Side-chain swaps in a minibinder against a bacterial S4 domain

The target was an RNA-binding S4 domain-containing protein from Alphaproteobacteria.

Target sequence: MRLDKWLWHARFFKTRSLATRYIEKSRCRIDGRVVDKAHATVAPGMVLTFALGPKVRVVRVVALGERRGPAPEARSLYEEIEPR

Starting minibinder sequence: SARARRIRELLEKIEVVTGQMIMAKLEMEDAIEMQQAAAEPGSGAAEEYGLPPLSPKERRRLIRRLRRDYKRKKKRLEKRKAALKAQLAEAMAQ

Predicted structure:
């Protein structure tokens, strides 16, 4: 699944356009590597790192999701990893 | 070493504030673009984005508020980033 679509499914961004633009600013990492392509592939088990809100977020992808559902469904798509 | 740990922590905080500044600008721009698209007669954008109907006067007021709120947030974040950079310079100089 595209990185911008997944971030939007997981409700990290209000719109898919915001997710796309954020990724293009080189503000996301997948498994420690900086990503600047919104179409980069996301799969379960990958670890995403991005600064959103007051802290750096580190999340493991649990599922890709079939849609952008309500907040409880979106939260089931990932698990938060405590930053070191 | 404690100094190296302090420098790393300051760099991370600067990175967080930089990301907040980028997001604030993108959110303001996205909201304005959606309102401008919704203002186009026959575009269907208001229905597509689920936006409430606004008069031209109400829309101009909303856009001015979005820009004002962004300018205030940008100013606060710039002050915080400058303070963190000063602390970083201090830590590097010992």
């Amino acid at each position: 699944m595209r990185l911008d679509k997944w971030l939007w499914h997981a409700r990290f961004f209000k719109t898919r356009s915001l997710a796309t633009r954020y990724i293009e600013k080189s503000r996301c990492r997948i498994d420690g590597r900086v990503v600047d392509k919104a179409h980069a592939t996301v799969a379960p088990g990958m670890v995403l790192t991005f600064a959103l809100g007051p802290k750096v977020r580190v999340v493991r992808v649990v599922a890709l999701g079939e849609r952008r559902g309500p907040a409880p469904e979106a939260r089931s798509l990932y698990e938060e990893i405590e930053p070191r | 070493s404690a100094r190296a740990r302090r420098i790393r922590e300051l760099l991370e905080k600067i990175e967080v504030v930089t990301g907040q500044m980028i997001m604030a600008k993108l959110e303001m721009e996205d909201a304005i673009e959606m309102q401008q698209a919704a203002a186009e007669p026959g575009s269907g954008a208001a229905e597509e984005y689920g936006l409430p109907p606004l008069s031209p006067k109400e829309r101009r007021r909303l856009i001015r508020r979005l820009r004002r709120d962004y300018k205030r947030k940008k100013k606060r974040l710039e002050k915080r980033k400058a303070a963190l950079k000063a602390q970083l310079a201090e830590a590097m100089a010992q």

All structures were computed rather than measured, as was every verdict on whether a swap strengthened, weakened or maintained binding.

1. The first design combined p.Glu15Asp and p.Glu27Leu, both in the binder's first helix, and ranked worse than the starting sequence, which remained the baseline. Binder Glu15 had formed a salt bridge with target Arg27 and hydrogen-bonded to it through its own backbone, while binder Glu27 had rested against target Leu18. The variant could not be placed reliably on the target. Aspartate may have been too short to reach the arginine, and leucine removed a charge, but the effects of the two swaps could not be separated.

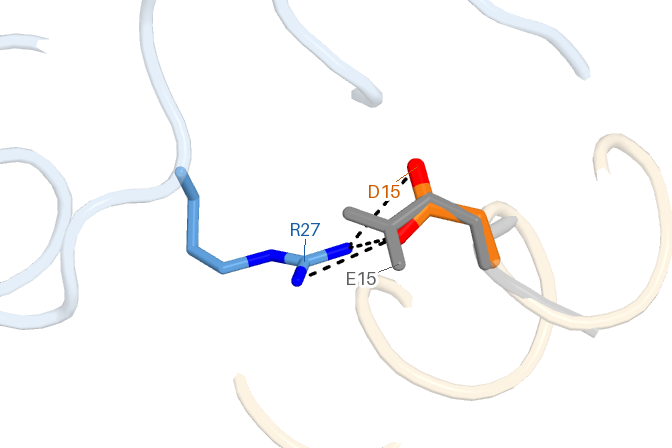
The p.Glu15Asp swap beside target Arg27, with the old side chain in gray, the new one in orange and the target in blue. Throughout, dashed lines are the polar contacts of just the one model drawn; the discussion ignores those that don't recur across predictions.

2. With p.Met23Ala, the design was expected to be a much weaker binder. Met23, in the same helix, had lain against target Phe13, Tyr22 and Leu52, a hydrophobic patch well suited to a long, flexible, nonpolar side chain. Cutting it back to a methyl group probably left that patch unfilled, and no convincing complex emerged.

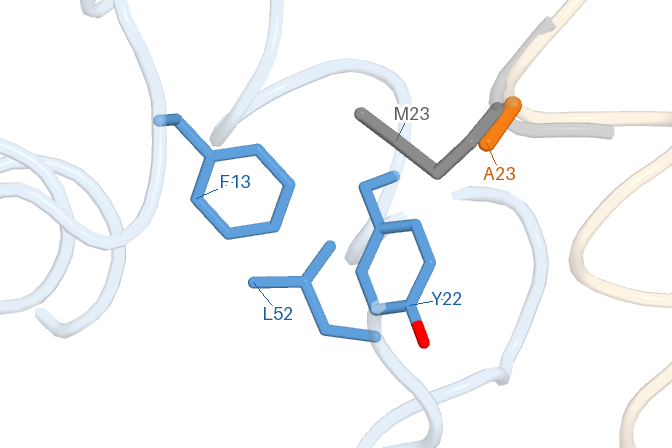
The p.Met23Ala swap overlaid on the baseline pose, with target Phe13, Tyr22 and Leu52.

3. Pairing p.Gln20Val with p.Leu26Trp was predicted to be very harmful. Binder Gln20 had hydrogen-bonded to the backbone of Gly53 in a target loop, and binder Leu26 had packed against Arg21 and Tyr22 on a target helix. A valine side chain cannot make that hydrogen bond, and tryptophan may have been too bulky for the leucine's place. Either could explain why the binding mode became uncertain.

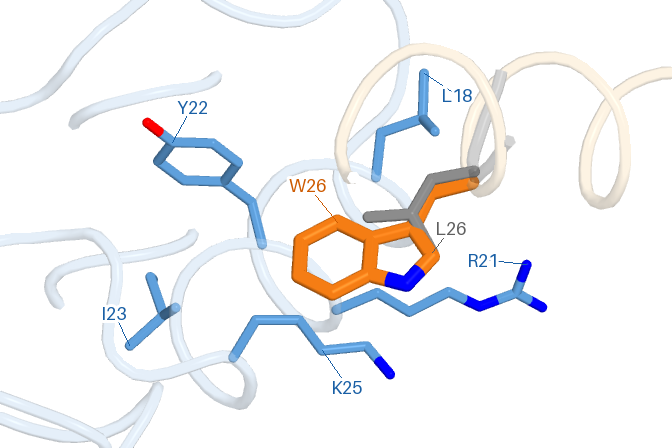
The p.Leu26Trp swap superimposed on the baseline pose, near target Leu18, Arg21, Tyr22, Ile23 and Lys25.

4. The single swap p.Leu26Val also ranked far worse than the baseline. No dependable model of the complex was obtained, but valine is shorter than leucine and probably could not span the gap to target Arg21 and Tyr22. Its branching near the backbone also suits a helix less well. Hydrophobicity alone did not appear sufficient at this position.

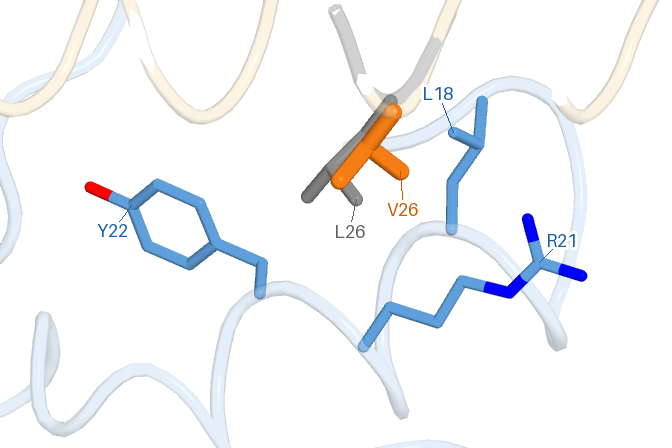
The p.Leu26Val swap set onto the baseline pose, facing target Leu18, Arg21 and Tyr22.

5. The modelled interface deteriorated with p.Glu27Gln. Glutamine has nearly the shape of glutamate and should have been able to lie against target Leu18 in the same way, yet the binder's placement became doubtful. That packing contact did not explain the loss. The negative charge may have mattered in a more diffuse way, since this face of the target is rich in arginine and lysine.

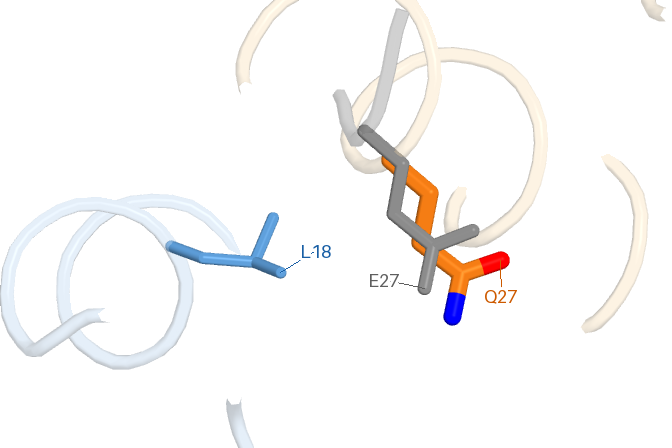
The p.Glu27Gln swap next to target Leu18.

6. A design carrying p.Glu27Asp and p.Met34Ser ranked far worse. Aspartate kept the charge at binder position 27 but shortened the stem that had lain on target Leu18. Met34, farther along the helix, had only grazed target Thr15, so serine had little direct contact to lose. That made the aspartate the likelier cause, although with both swaps present and no trustworthy pose, this design could not settle the matter.

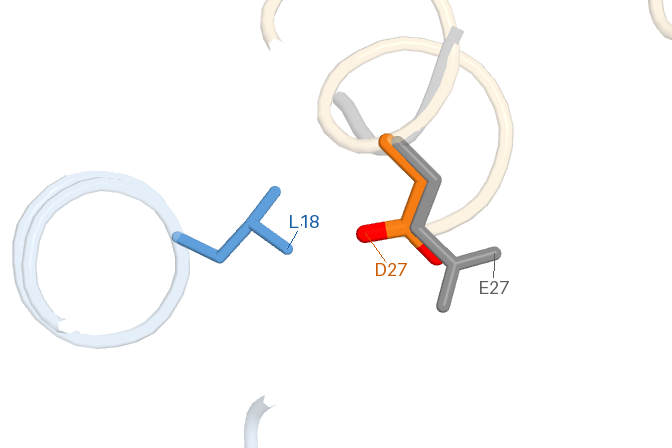
The p.Glu27Asp swap overlaid on the baseline pose, alongside target Leu18.

7. Introducing p.Gly19Gln was predicted to be harmful. Binder Gly19 sat in the midst of the contact face of the first helix, only just brushing target Arg27. With glutamine there, the model did not settle on a clear binding mode. A plausible reading was that the helix ran too close to the target at this point to accommodate a long side chain.

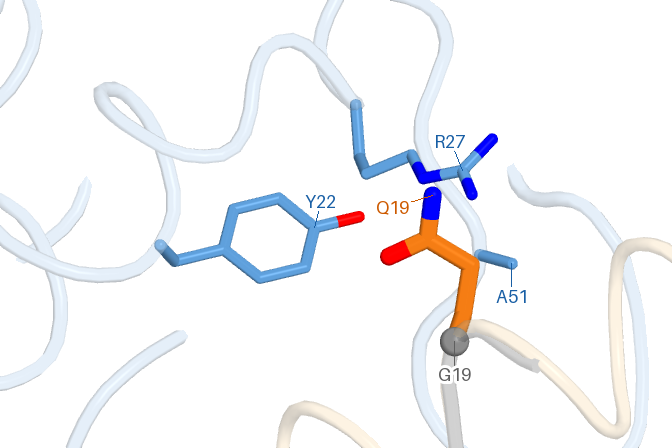
The p.Gly19Gln swap with target Tyr22, Arg27 and Ala51.

8. At the same position, p.Gly19Ala ranked better and gave the new baseline. Where glycine had offered almost no contact, the methyl group packed against target Ala51. Its neighbours adjusted as well: binder Ile22 gained contact with target Tyr22, while binder Met23 lost touch with target Leu52 and binder Glu15 gave up its backbone hydrogen bond to target Arg27. Alanine probably filled a small gap that glutamine had overfilled, and it is also a better helix former than glycine.

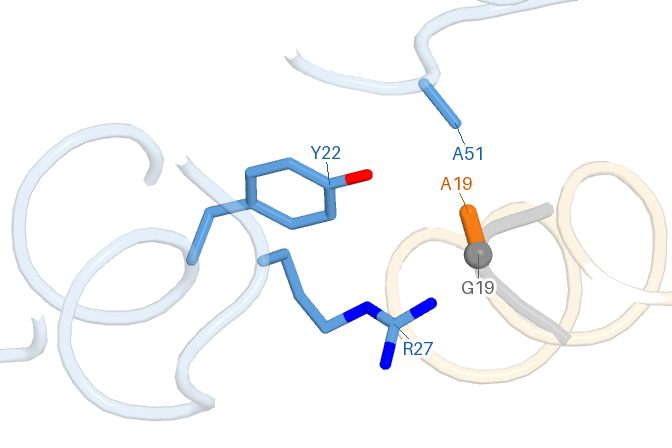
The p.Gly19Ala swap amid target Tyr22, Arg27 and Ala51.

9. With p.Glu33Tyr, the design was expected to be a weaker binder than the Ala19 baseline. Binder Glu33, at one end of the contact face, had formed a salt bridge with target Arg21. An aromatic ring can stack on an arginine, but this tyrosine found no lasting contact with the target. The likely cost was an ion pair given up with nothing in exchange.

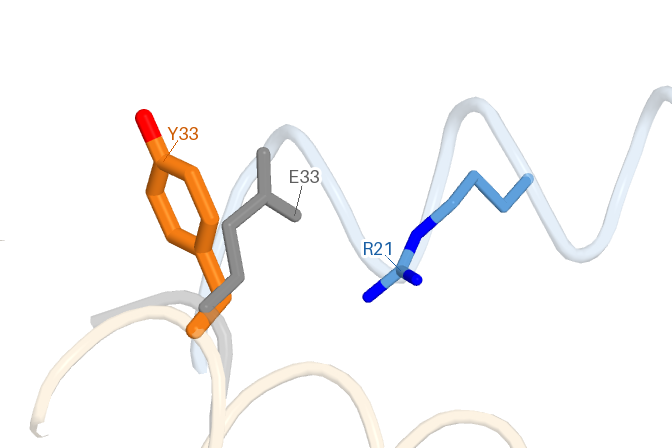
The p.Glu33Tyr swap and target Arg21.

10. Together, p.Glu12Asp and p.Val16Ile were predicted to be harmless, ranking about level with the baseline, and neither was carried forward. Binder Glu12 had leaned on target Val56, whereas the shorter aspartate made no consistent contact. Isoleucine at binder position 16 packed on target Pro54 and Lys55 just as valine had. This suggested that the Val56 contact was dispensable and that position 16 could take a slightly larger aliphatic group, although a small loss and a small gain might have cancelled.

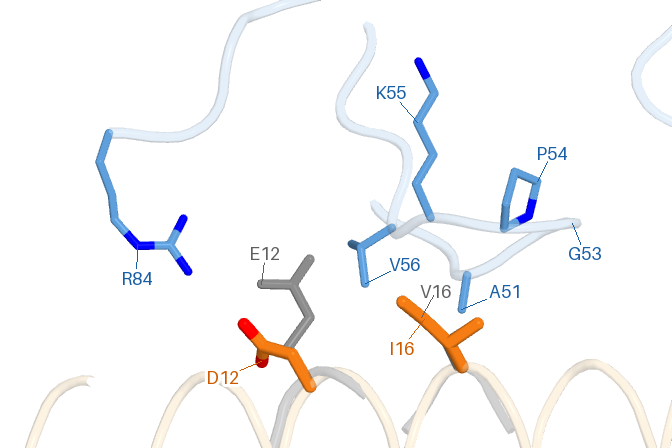
The p.Val16Ile and p.Glu12Asp swaps, with target Ala51, Gly53, Pro54, Lys55, Val56 and Arg84.

11. The modelled interface improved with p.Asp30Glu, which joined Ala19 in the baseline. Binder Asp30 had hydrogen-bonded to target Thr15 and packed against target Leu18. Glutamate preserved these interactions and also packed against Thr15 itself. The extra methylene seemed to let the side chain lie more fully on the target while keeping its carboxylate in play, and glutamate's greater preference for helices may have helped.

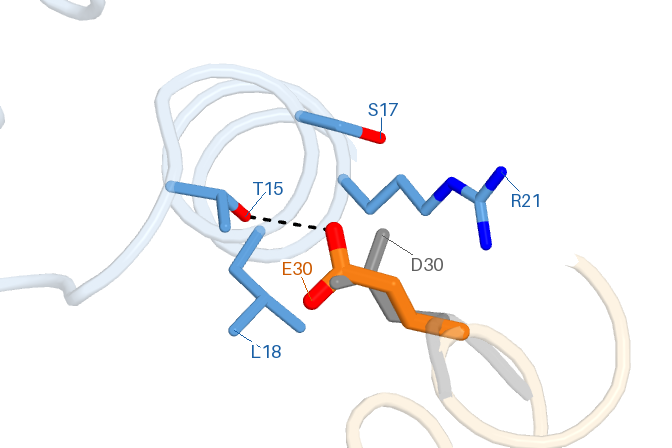
The p.Asp30Glu swap near target Thr15, Ser17, Leu18 and Arg21.

12. The charge reversal p.Glu15Lys ranked far worse than the updated baseline. Binder Glu15 had still been holding its salt bridge to target Arg27, and lysine would have put a positive charge opposite that arginine. Replacing attraction with repulsion was the most likely reason that the binder no longer had a well-defined position on the target.

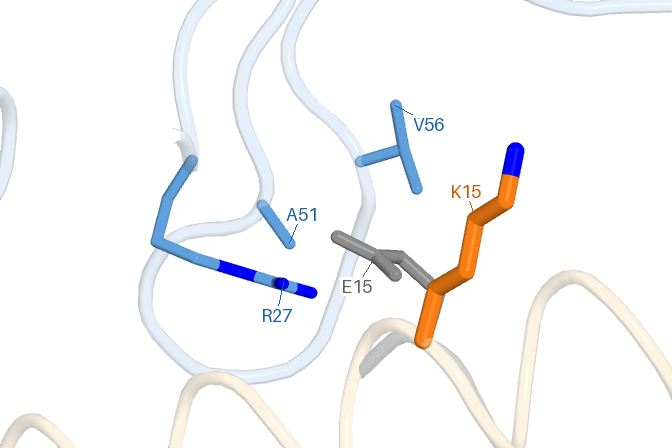
The p.Glu15Lys swap superimposed on the baseline pose, with target Arg27, Ala51 and Val56.

13. On its own, p.Glu27Asp was predicted to be very harmful. The glutamate's contact with target Leu18 gave way to an uncertain complex, so this swap could do heavy damage without the serine that had accompanied it in design 6. Aspartate had kept the charge and glutamine the length, yet neither had replaced glutamate successfully, and the leucine-containing design had also fallen behind. Binder position 27 therefore appeared to need both reach and negative charge.

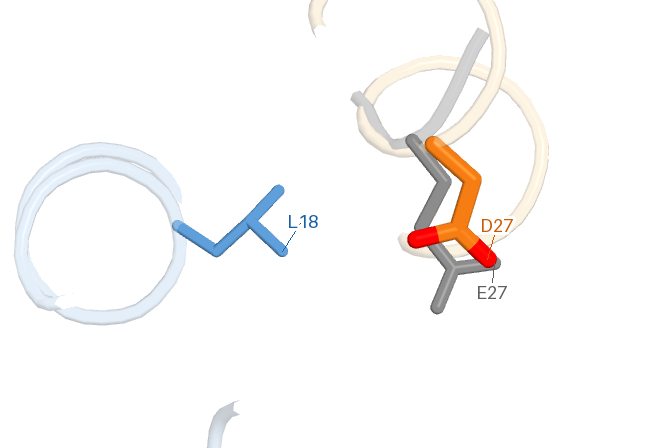
The p.Glu27Asp swap set onto the baseline pose, opposite target Leu18.

14. Combining p.Ala19Ser with p.Tyr49Lys gave a design expected to be a stronger binder, and both swaps passed into the baseline. Binder Ala19 had by then been packing on target Tyr22 and Ala51. Serine kept the packing on Ala51 and added hydrogen bonds to Tyr22 and to the Ala51 backbone, so it seemed small enough for the gap while satisfying the polar groups lining it. Position 49, in the binder's second helix, had no persistent target contact as either tyrosine or lysine. The contacts pointed to serine as the source of the gain, but it was never tested alone.

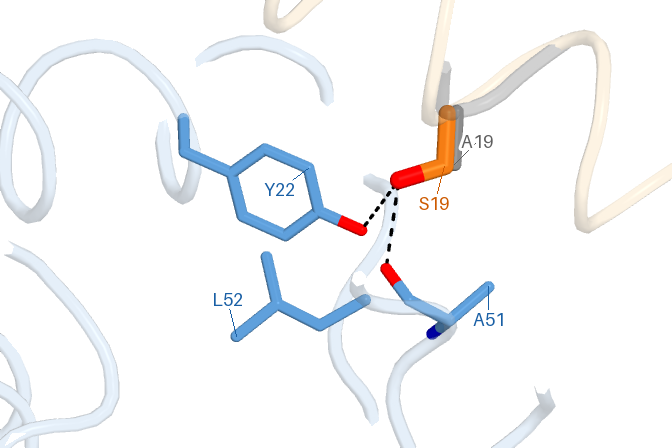
The p.Ala19Ser swap with target Tyr22, Ala51 and Leu52.

15. The modelled interface deteriorated sharply with p.Val16Asp. Binder Val16 had packed against Pro54 and Lys55 of the target, and the variant gave no credible pose. Although an acid beside a lysine might look attractive, valine and isoleucine had probably been using the nonpolar surfaces of the proline ring and the lysine stem. A short, charged side chain would cover these poorly and would be costly to strip of water.

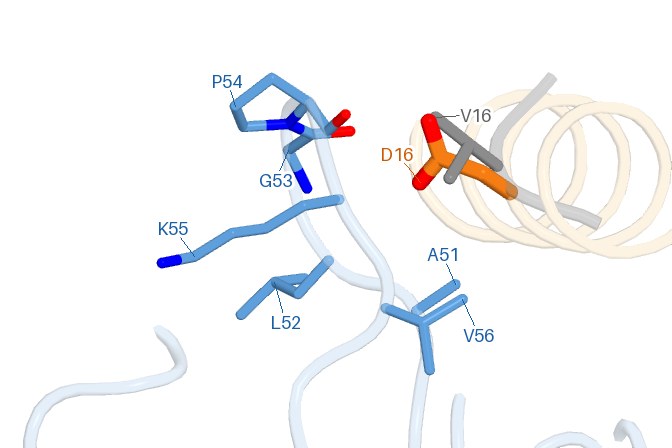
The p.Val16Asp swap overlaid on the baseline pose, beside the target stretch from Ala51 to Val56.

16. A design with p.Glu9Arg and p.Val16Lys ranked far worse, leaving the baseline unchanged. Binder Glu9 had made no regular contact with the target, whereas the lysine replaced the valine that sat on target Pro54 and Lys55. The binder's position was again unresolved. A charge at position 16 was the likelier problem, in keeping with the aspartate result, but both swaps made the binder more positive against a basic surface, and the arginine could have contributed.

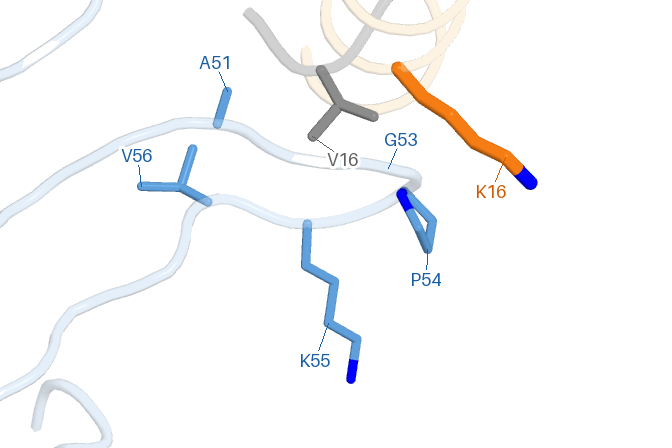
The p.Val16Lys swap near target Ala51, Gly53, Pro54, Lys55 and Val56.

The best design overall was design 14, which differed from the start by p.Gly19Ser, p.Asp30Glu and p.Tyr49Lys. It ranked far better than the starting binder, and its interface was predicted with confidence.

Final minibinder sequence: SARARRIRELLEKIEVVTSQMIMAKLEMEEAIEMQQAAAEPGSGAAEEKGLPPLSPKERRRLIRRLRRDYKRKKKRLEKRKAALKAQLAEAMAQ

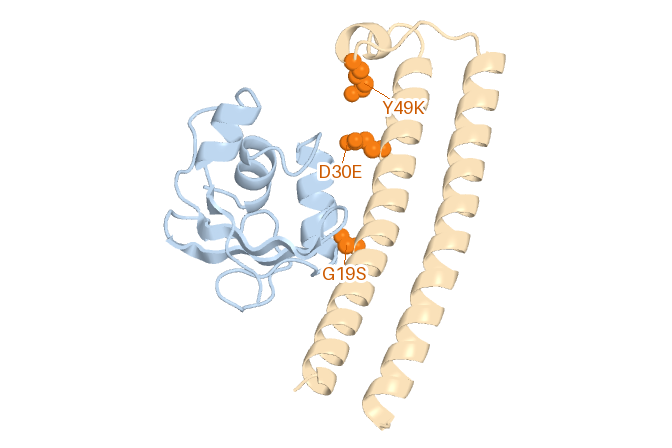
The final complex, with the target in pale blue, the binder in pale orange and the side chains that differ from the start as orange spheres.

For this target, the predictions favored a single binder helix with a closely fitted, mostly nonpolar centre. Met23 covered target Phe13 and Tyr22, Leu26 lay on target Arg21 and Tyr22, and Ile22, which was never varied, met target Tyr22, Lys25 and Arg27. Position 16 suited valine or, apparently, isoleucine against target Pro54 and Lys55. Position 19 called for a small side chain, with alanine preferred to glycine and a hydrogen-bonding serine in the best design. Gln20 bonded to the backbone of target Gly53, though its contribution was not isolated.

Around that centre, the predictions favored glutamates: Glu15 and Glu33 for salt bridges to target Arg27 and Arg21, Glu27 against target Leu18, and Glu30 reaching target Thr15 and Leu18. Glu12 touched target Val56 and paired with target Arg84 in the final model, but had seemed more forgiving. The changes to avoid, on these predictions, were shrinking Met23 or Leu26, putting a long side chain at 19 or a charge at 16, reversing the charge at 15, removing it at 27 or 33, and using aspartate in place of glutamate at 27 or 30.